# Editing an antibody Fv against a ParB/Sulfiredoxin domain-containing protein

Target, a ParB/Sulfiredoxin domain-containing protein from Clostridia: MELSGLKLSDIHPSQFYISLEKLRQVEKWFRPDDLSHFEPVPVKRLNGRIIFTDGHTRAFAAYRKGLAKIPLVWDEDELDWEAYQLCADACSSRGIHTISDLQDRVVDADVYQHLWNDWCDTLHEILALRRSRPSLYSDYNNNGDES

Starting Fv, numbered sequentially along each chain: VH: EVQLVQSGPELKKPGASVKVSCKASGYTFTTYDMNWVRQAPGQGLEWMGWINTGTGEPTYADDFKGRFVFSLDTSVSTAYLQISSLKAEDTAVYYCERTILDDNWGQGTLVTVSS VL: DIQVTQSPSSLSASVGDRVTITCITSTDEKKVINWYQQKPGKVPKLLISGKGILQPGVPSRFSGSGSGTDFTLTISSLQPEDVATYYCLQISKSLNTFGQGTKVEIK

Predicted structure:
Amino acid sequence: MELSGLKLSDIHPSQFYISLEKLRQVEKWFRPDDLSHFEPVPVKRLNGRIIFTDGHTRAFAAYRKGLAKIPLVWDEDELDWEAYQLCADACSSRGIHTISDLQDRVVDADVYQHLWNDWCDTLHEILALRRSRPSLYSDYNNNGDES
Amino acid sequence: EVQLVQSGPELKKPGASVKVSCKASGYTFTTYDMNWVRQAPGQGLEWMGWINTGTGEPTYADDFKGRFVFSLDTSVSTAYLQISSLKAEDTAVYYCERTILDDNWGQGTLVTVSS
Amino acid sequence: DIQVTQSPSSLSASVGDRVTITCITSTDEKKVINWYQQKPGKVPKLLISGKGILQPGVPSRFSGSGSGTDFTLTISSLQPEDVATYYCLQISKSLNTFGQGTKVEIK
């Protein structure tokens, strides 16, 4: 898959709010006619979609300035892909399929904390609870969050 | 768009069996566990248990150990609830749902058990 | 056996009243509490997930709070469209458990 052919509209979000505070910080340095300081935005192919794994604010700032393409990089980290799949699906269920669908979801820091960060924390709490349940067939070690 | 579409209503006699289906679409079926919820007429919601869609391993709440069996056909993204030796008190609406944070409920399947 | 107790089992209030529904869990183990609304003849609808997160389209008059064993759903100003039965759901490593429900009516 060649990254140079991908447009912002080809990439699916994995978060459904943009922090106004973070956006203002990006806008202080972002210049749409000079991308030499633009760190490439990481993407991953997951369940037949290409998703943002980070950099939603930078991608949204670029979208607001009319860019169709930005520097991209394949995310090669070992991340919690189940959690990312759940986040991308949550975006889809809210009608969010591209970065442009976040236009009405730029919110202040307190709202961002409640509507996005707390949502993510709750997702991870539920996943940890699920992953800690005993298996009938195995003594396999439950990862991480033993309590 | 995530959808859970359940099979139609069932009218059964005591002692019979019923198999309710729940067909999922709009997501990777094996990523989300499938939950089953019962609601008898005029009564509250009861969580019956869940099935791990990746492994097929079911977990049942205590009141649903025995006559209730969860199963899957992953090739058609479908979960099943089978109830054997039906009793009048099994008359209820049965829901599938795949809640983690965002919940998606099937439309419900009314099972009526009467002589 | 894990139990989740809602109170009250039913209530009747006037439009504009503040309504509080309580969900008490039998243990203080780590858990997430979700709140559901079910209108007569309808599929249950998730209103609030853990940490008081409102679902899309849920009015800001709904809020959720609590920790440990005591959890609360509040409707700050009851509206006619809020007539429904409300359920809490405990999500824990043991099992998921619904409360018995609270029926809310308008006087």

All structures and effects on binding here are computer predictions, not measurements.

## CDR-H1, CDR-L1 and CDR-L3

Q: VH Y32 packs against target L86 and D89 and hydrogen-bonds to D89, while VL V32 rests on target T122 and I126. What does VH Y32->D / VL V32->A do?

A: It brings a large predicted loss, with no reliable pose. Both edits remove packing surface, and aspartate may repel D89, but their effects cannot be separated.

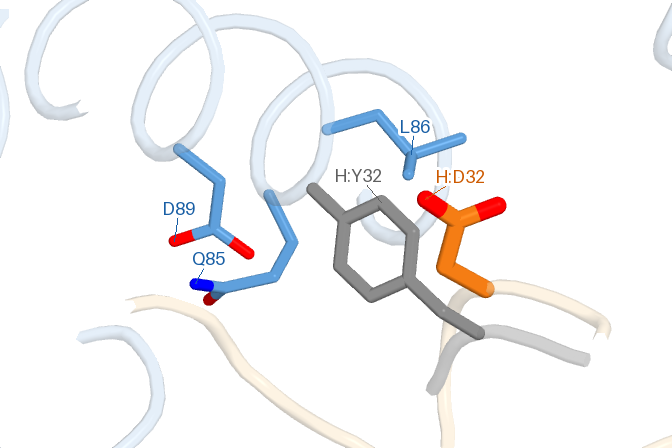
VH Y32->D near target Q85, L86 and D89, with the old side chain gray, the new one orange and target residues blue. These views use one predicted model apiece and draw its polar contacts as dashes; some don't hold up in repeat predictions, and the text doesn't count them.

Q: What if VL V32->N alone changes the contact with target T122 and I126?

A: This design is far inferior by the score. Its placement is uncertain, but polar asparagine probably suits the hydrophobic I126 surface poorly.

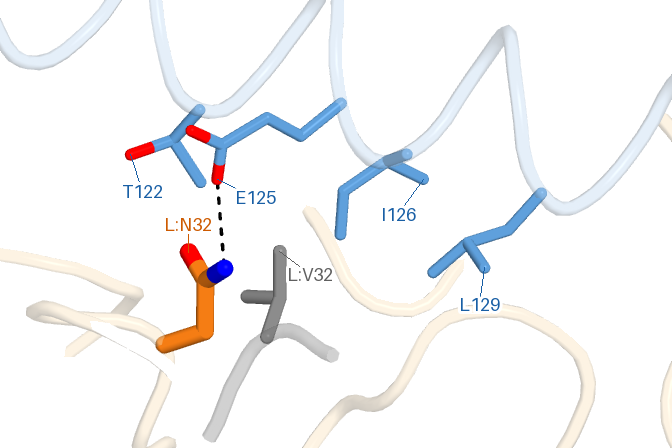
VL V32->N beside target T122, E125, I126 and L129.

Q: VH T31 lies against target Q85, and VL L95 grazes target R133. How does VH T31->D / VL L95->S fare?

A: The predicted effect is negative. With no dependable model of the complex, the cause stays open.

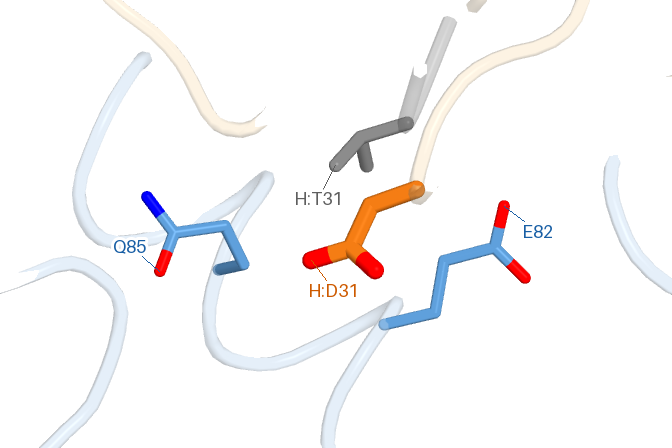
VH T31->D near target E82 and Q85.

Q: VH Y32 touches target L86 and D89, and the VL S92 backbone hydrogen-bonds to target R133. What follows from VH Y32->K / VL S92->R?

A: The pair is predicted to diminish binding sharply, and no trustworthy pose emerges. Arginine might be repelled by R133, though neither edit is isolated.

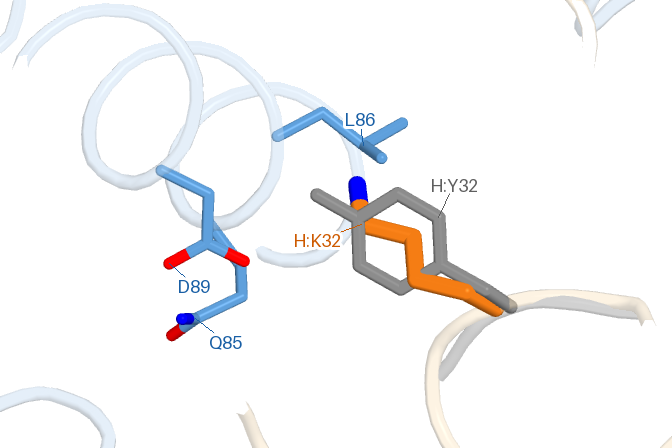
VH Y32->K, laid onto the earlier design's pose, with target Q85, L86 and D89.

## Around CDR-L2

Q: VL I53 packs against target D118 and W119. What is the effect of VL I53->Y?

A: The result is a predicted loss. The binder cannot be placed with confidence, but the ring may be too bulky beside W119.

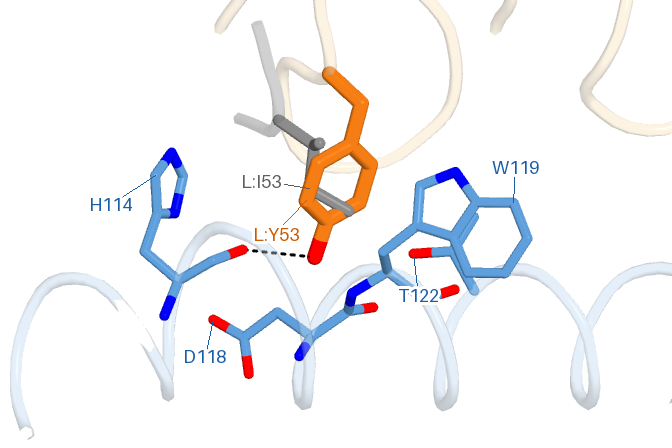
VL I53->Y among target H114, D118, W119 and T122.

Q: VL G50 only brushes target T122, near the VL I53 contact with D118 and W119. How does VL G50->R / I53->N compare?

A: It is inferior by the score, with an unresolved pose. Arginine could crowd the site, or asparagine could cover W119 poorly. The starting Fv remains the current lead.

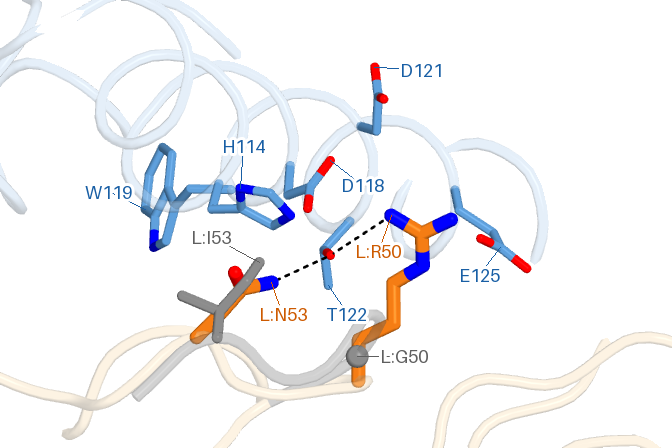
VL G50->R / I53->N with target H114, D118, W119, D121, T122 and E125.

Q: VL P56 rests against target R94, and VL L95 skims target R133. What comes of VL P56->E / L95->Y?

A: The pair is predicted to boost binding and becomes the current lead. VL E56 keeps the R94 packing, forms salt bridges with target R94 and R105, and hydrogen-bonds to target Y17. VL Y95 still hardly reaches R133. Charge pairing is a plausible explanation, although the edits come together.

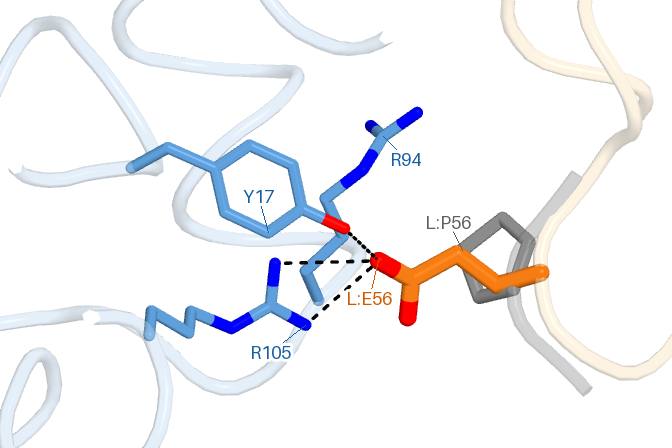
VL P56->E facing target Y17, R94 and R105.

Q: VH D33 packs against target R130 and forms a salt bridge with it, while VL G50 scarcely meets target T122. What does VH D33->N / VL G50->Y do?

A: The predicted effect is strongly negative. VL Y50 packs on target T122 and E125 and hydrogen-bonds to E125, but VH N33 nearly loses R130. VL V32 also slips off target I126, and VL E56 loses its bond to Y17. The missing charge, displacement by the ring, or both may outweigh the new contacts.

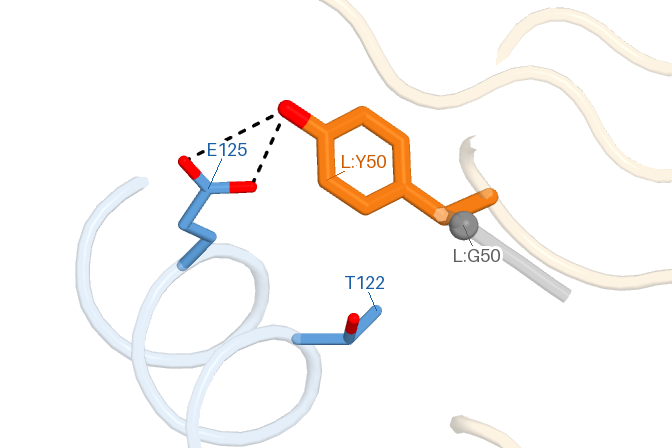
VL G50->Y beside target T122 and E125.

Q: VL E56 engages target Y17, R94 and R105, and VL K93 lies against target S132. How does VL E56->P / K93->R turn out?

A: It gives a predicted loss, so VL E56 stays. VL R93 adds hydrogen bonds to the S132 backbone and, through its own backbone, to target R133, but proline keeps only the R94 packing. This supports a role for the glutamate, though R93 could also carry a cost.

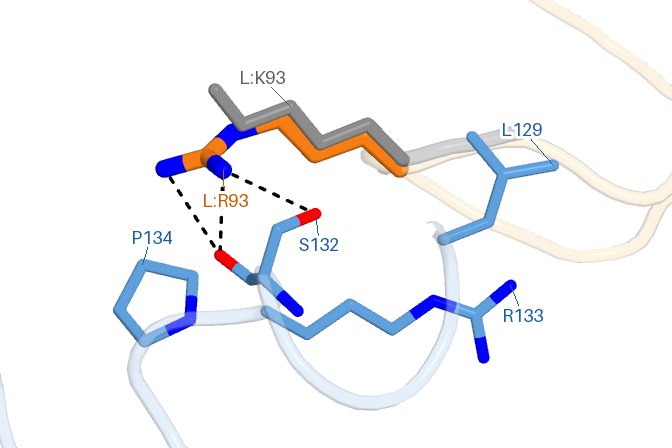
VL K93->R near target L129, S132, R133 and P134.

## CDR-L3, the VH loops and CDR-L2

Q: VL S94 makes only glancing contact with target R133. What happens with VL S94->G?

A: The score is essentially unchanged, and the edit is not kept. Glycine brushes target L129 and P134, while VL S92 and N96 lose their hydrogen bonds to R133. The contacts do not explain why this costs so little.

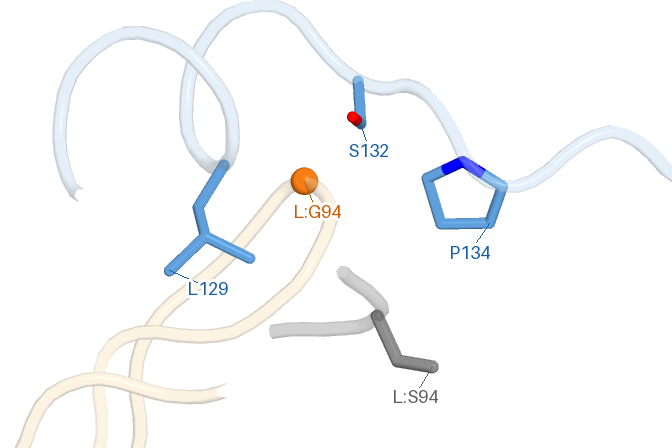
VL S94->G with target L129, S132 and P134, the old binder laid onto the new pose.

Q: In the current lead, VH Y32 packs on target L86 and D89 and hydrogen-bonds to the L86 backbone. What about VH Y32->R?

A: The predicted effect is neutral, and tyrosine stays. Arginine retains only the L86 packing and forms no salt bridge with D89. The ring and its hydrogen bond therefore seem dispensable, so the earlier losses involving this position may owe much to the accompanying edits.

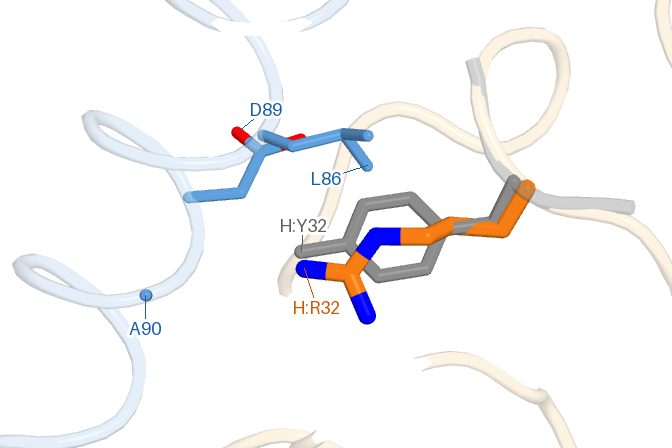
VH Y32->R near target L86, D89 and A90.

Q: VL N96 hydrogen-bonds to target R133. How does VL N96->D compare?

A: It is superior by the score and becomes the current lead. Aspartate forms salt bridges with target R130 and R133, although VH D33 gives up its bridge to R130 and VL E56 its bond to Y17. Adding negative charge with little change in shape likely suits these neighbouring arginines.

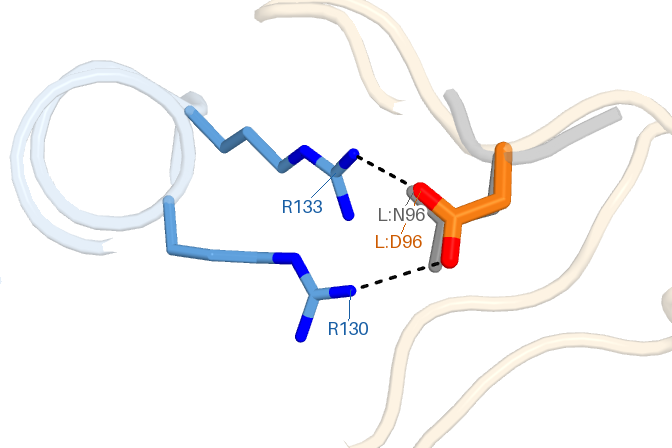
VL N96->D with target R130 and R133.

Q: VH T55 grazes target Y140, and VL I53 packs on target D118 and W119. What results from VH T55->V / VL I53->T?

A: Predicted binding stays about level, and neither edit is carried forward. VH V55 has no stable target contact. VL T53 holds W119 but loses D118, and VL G52 loses its backbone hydrogen bond to target H114. Threonine branches like isoleucine, which may explain why it appears tolerated.

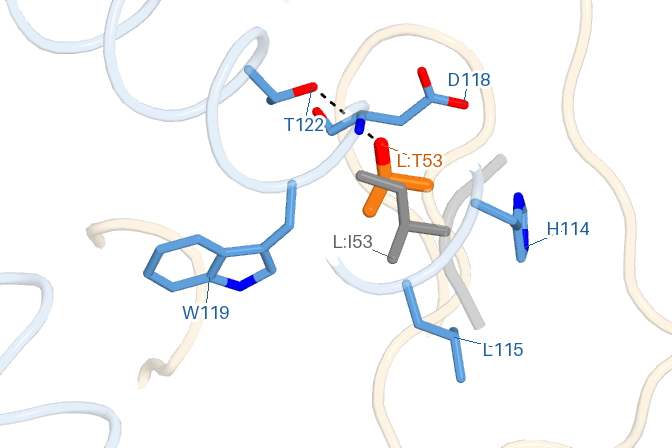
VL I53->T among target H114, L115, D118, W119 and T122.

Q: VH T31 touches target Q85, and VH Y32 packs on target L86 and D89. What does VH T31->D / Y32->L do?

A: It yields a predicted gain, and both edits are kept. VH D31 and T28 each gain a hydrogen bond to target N47, while VH L32 packs on L86. Leucine plausibly suits that hydrophobic contact and may let the loop settle toward N47. Neither edit earns the credit alone, especially as T31->D appeared earlier in an inferior pair.

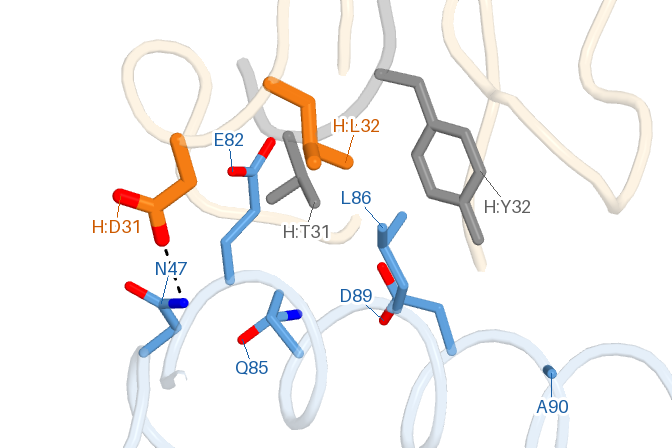
VH T31->D / Y32->L with target N47, E82, Q85, L86, D89 and A90.

## The whole interface

The best design overall carries VH T31->D / Y32->L and VL P56->E / L95->Y / N96->D. It shows a large predicted gain over the start, with a moderately confident interface.

Final Fv: VH: EVQLVQSGPELKKPGASVKVSCKASGYTFTDLDMNWVRQAPGQGLEWMGWINTGTGEPTYADDFKGRFVFSLDTSVSTAYLQISSLKAEDTAVYYCERTILDDNWGQGTLVTVSS VL: DIQVTQSPSSLSASVGDRVTITCITSTDEKKVINWYQQKPGKVPKLLISGKGILQEGVPSRFSGSGSGTDFTLTISSLQPEDVATYYCLQISKSYDTFGQGTKVEIK

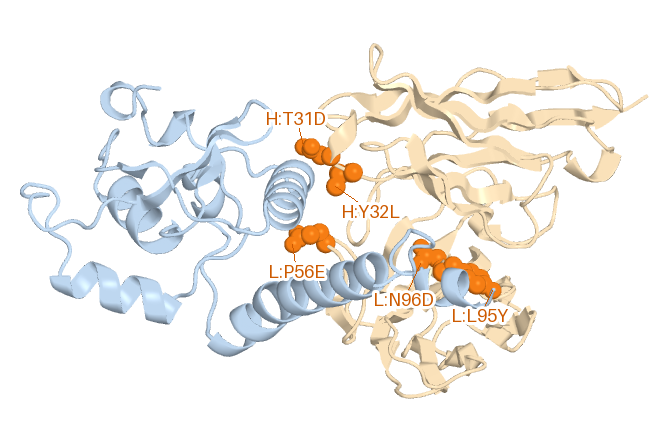
The final complex, with the target pale blue, the binder pale orange and side chains that differ from the start as orange spheres.

The predictions favor hydrophobic packing on target W119, T122, L123, I126 and L127. VH I100 and L101, never edited, cover this surface with help from VL V32, I53 and I91.

Around it, they favor complementary charges: VL D96 for target R130 and R133, and VL E56 for target R94 and R105. The unedited VH D102, VH R98 and VL K51 pair with target R94, D89 and D121, respectively. In CDR-H1, the favored combination is hydrogen bonding to target N47 from VH T28 and D31, with VH L32 against target L86.

The predictions argue most directly against asparagine at VL 32 and tyrosine at VL 53. Large side chains at VL 50, arginine at VL 92 and removal of the VH D33 charge also look unfavorable, though each was tried only alongside another edit.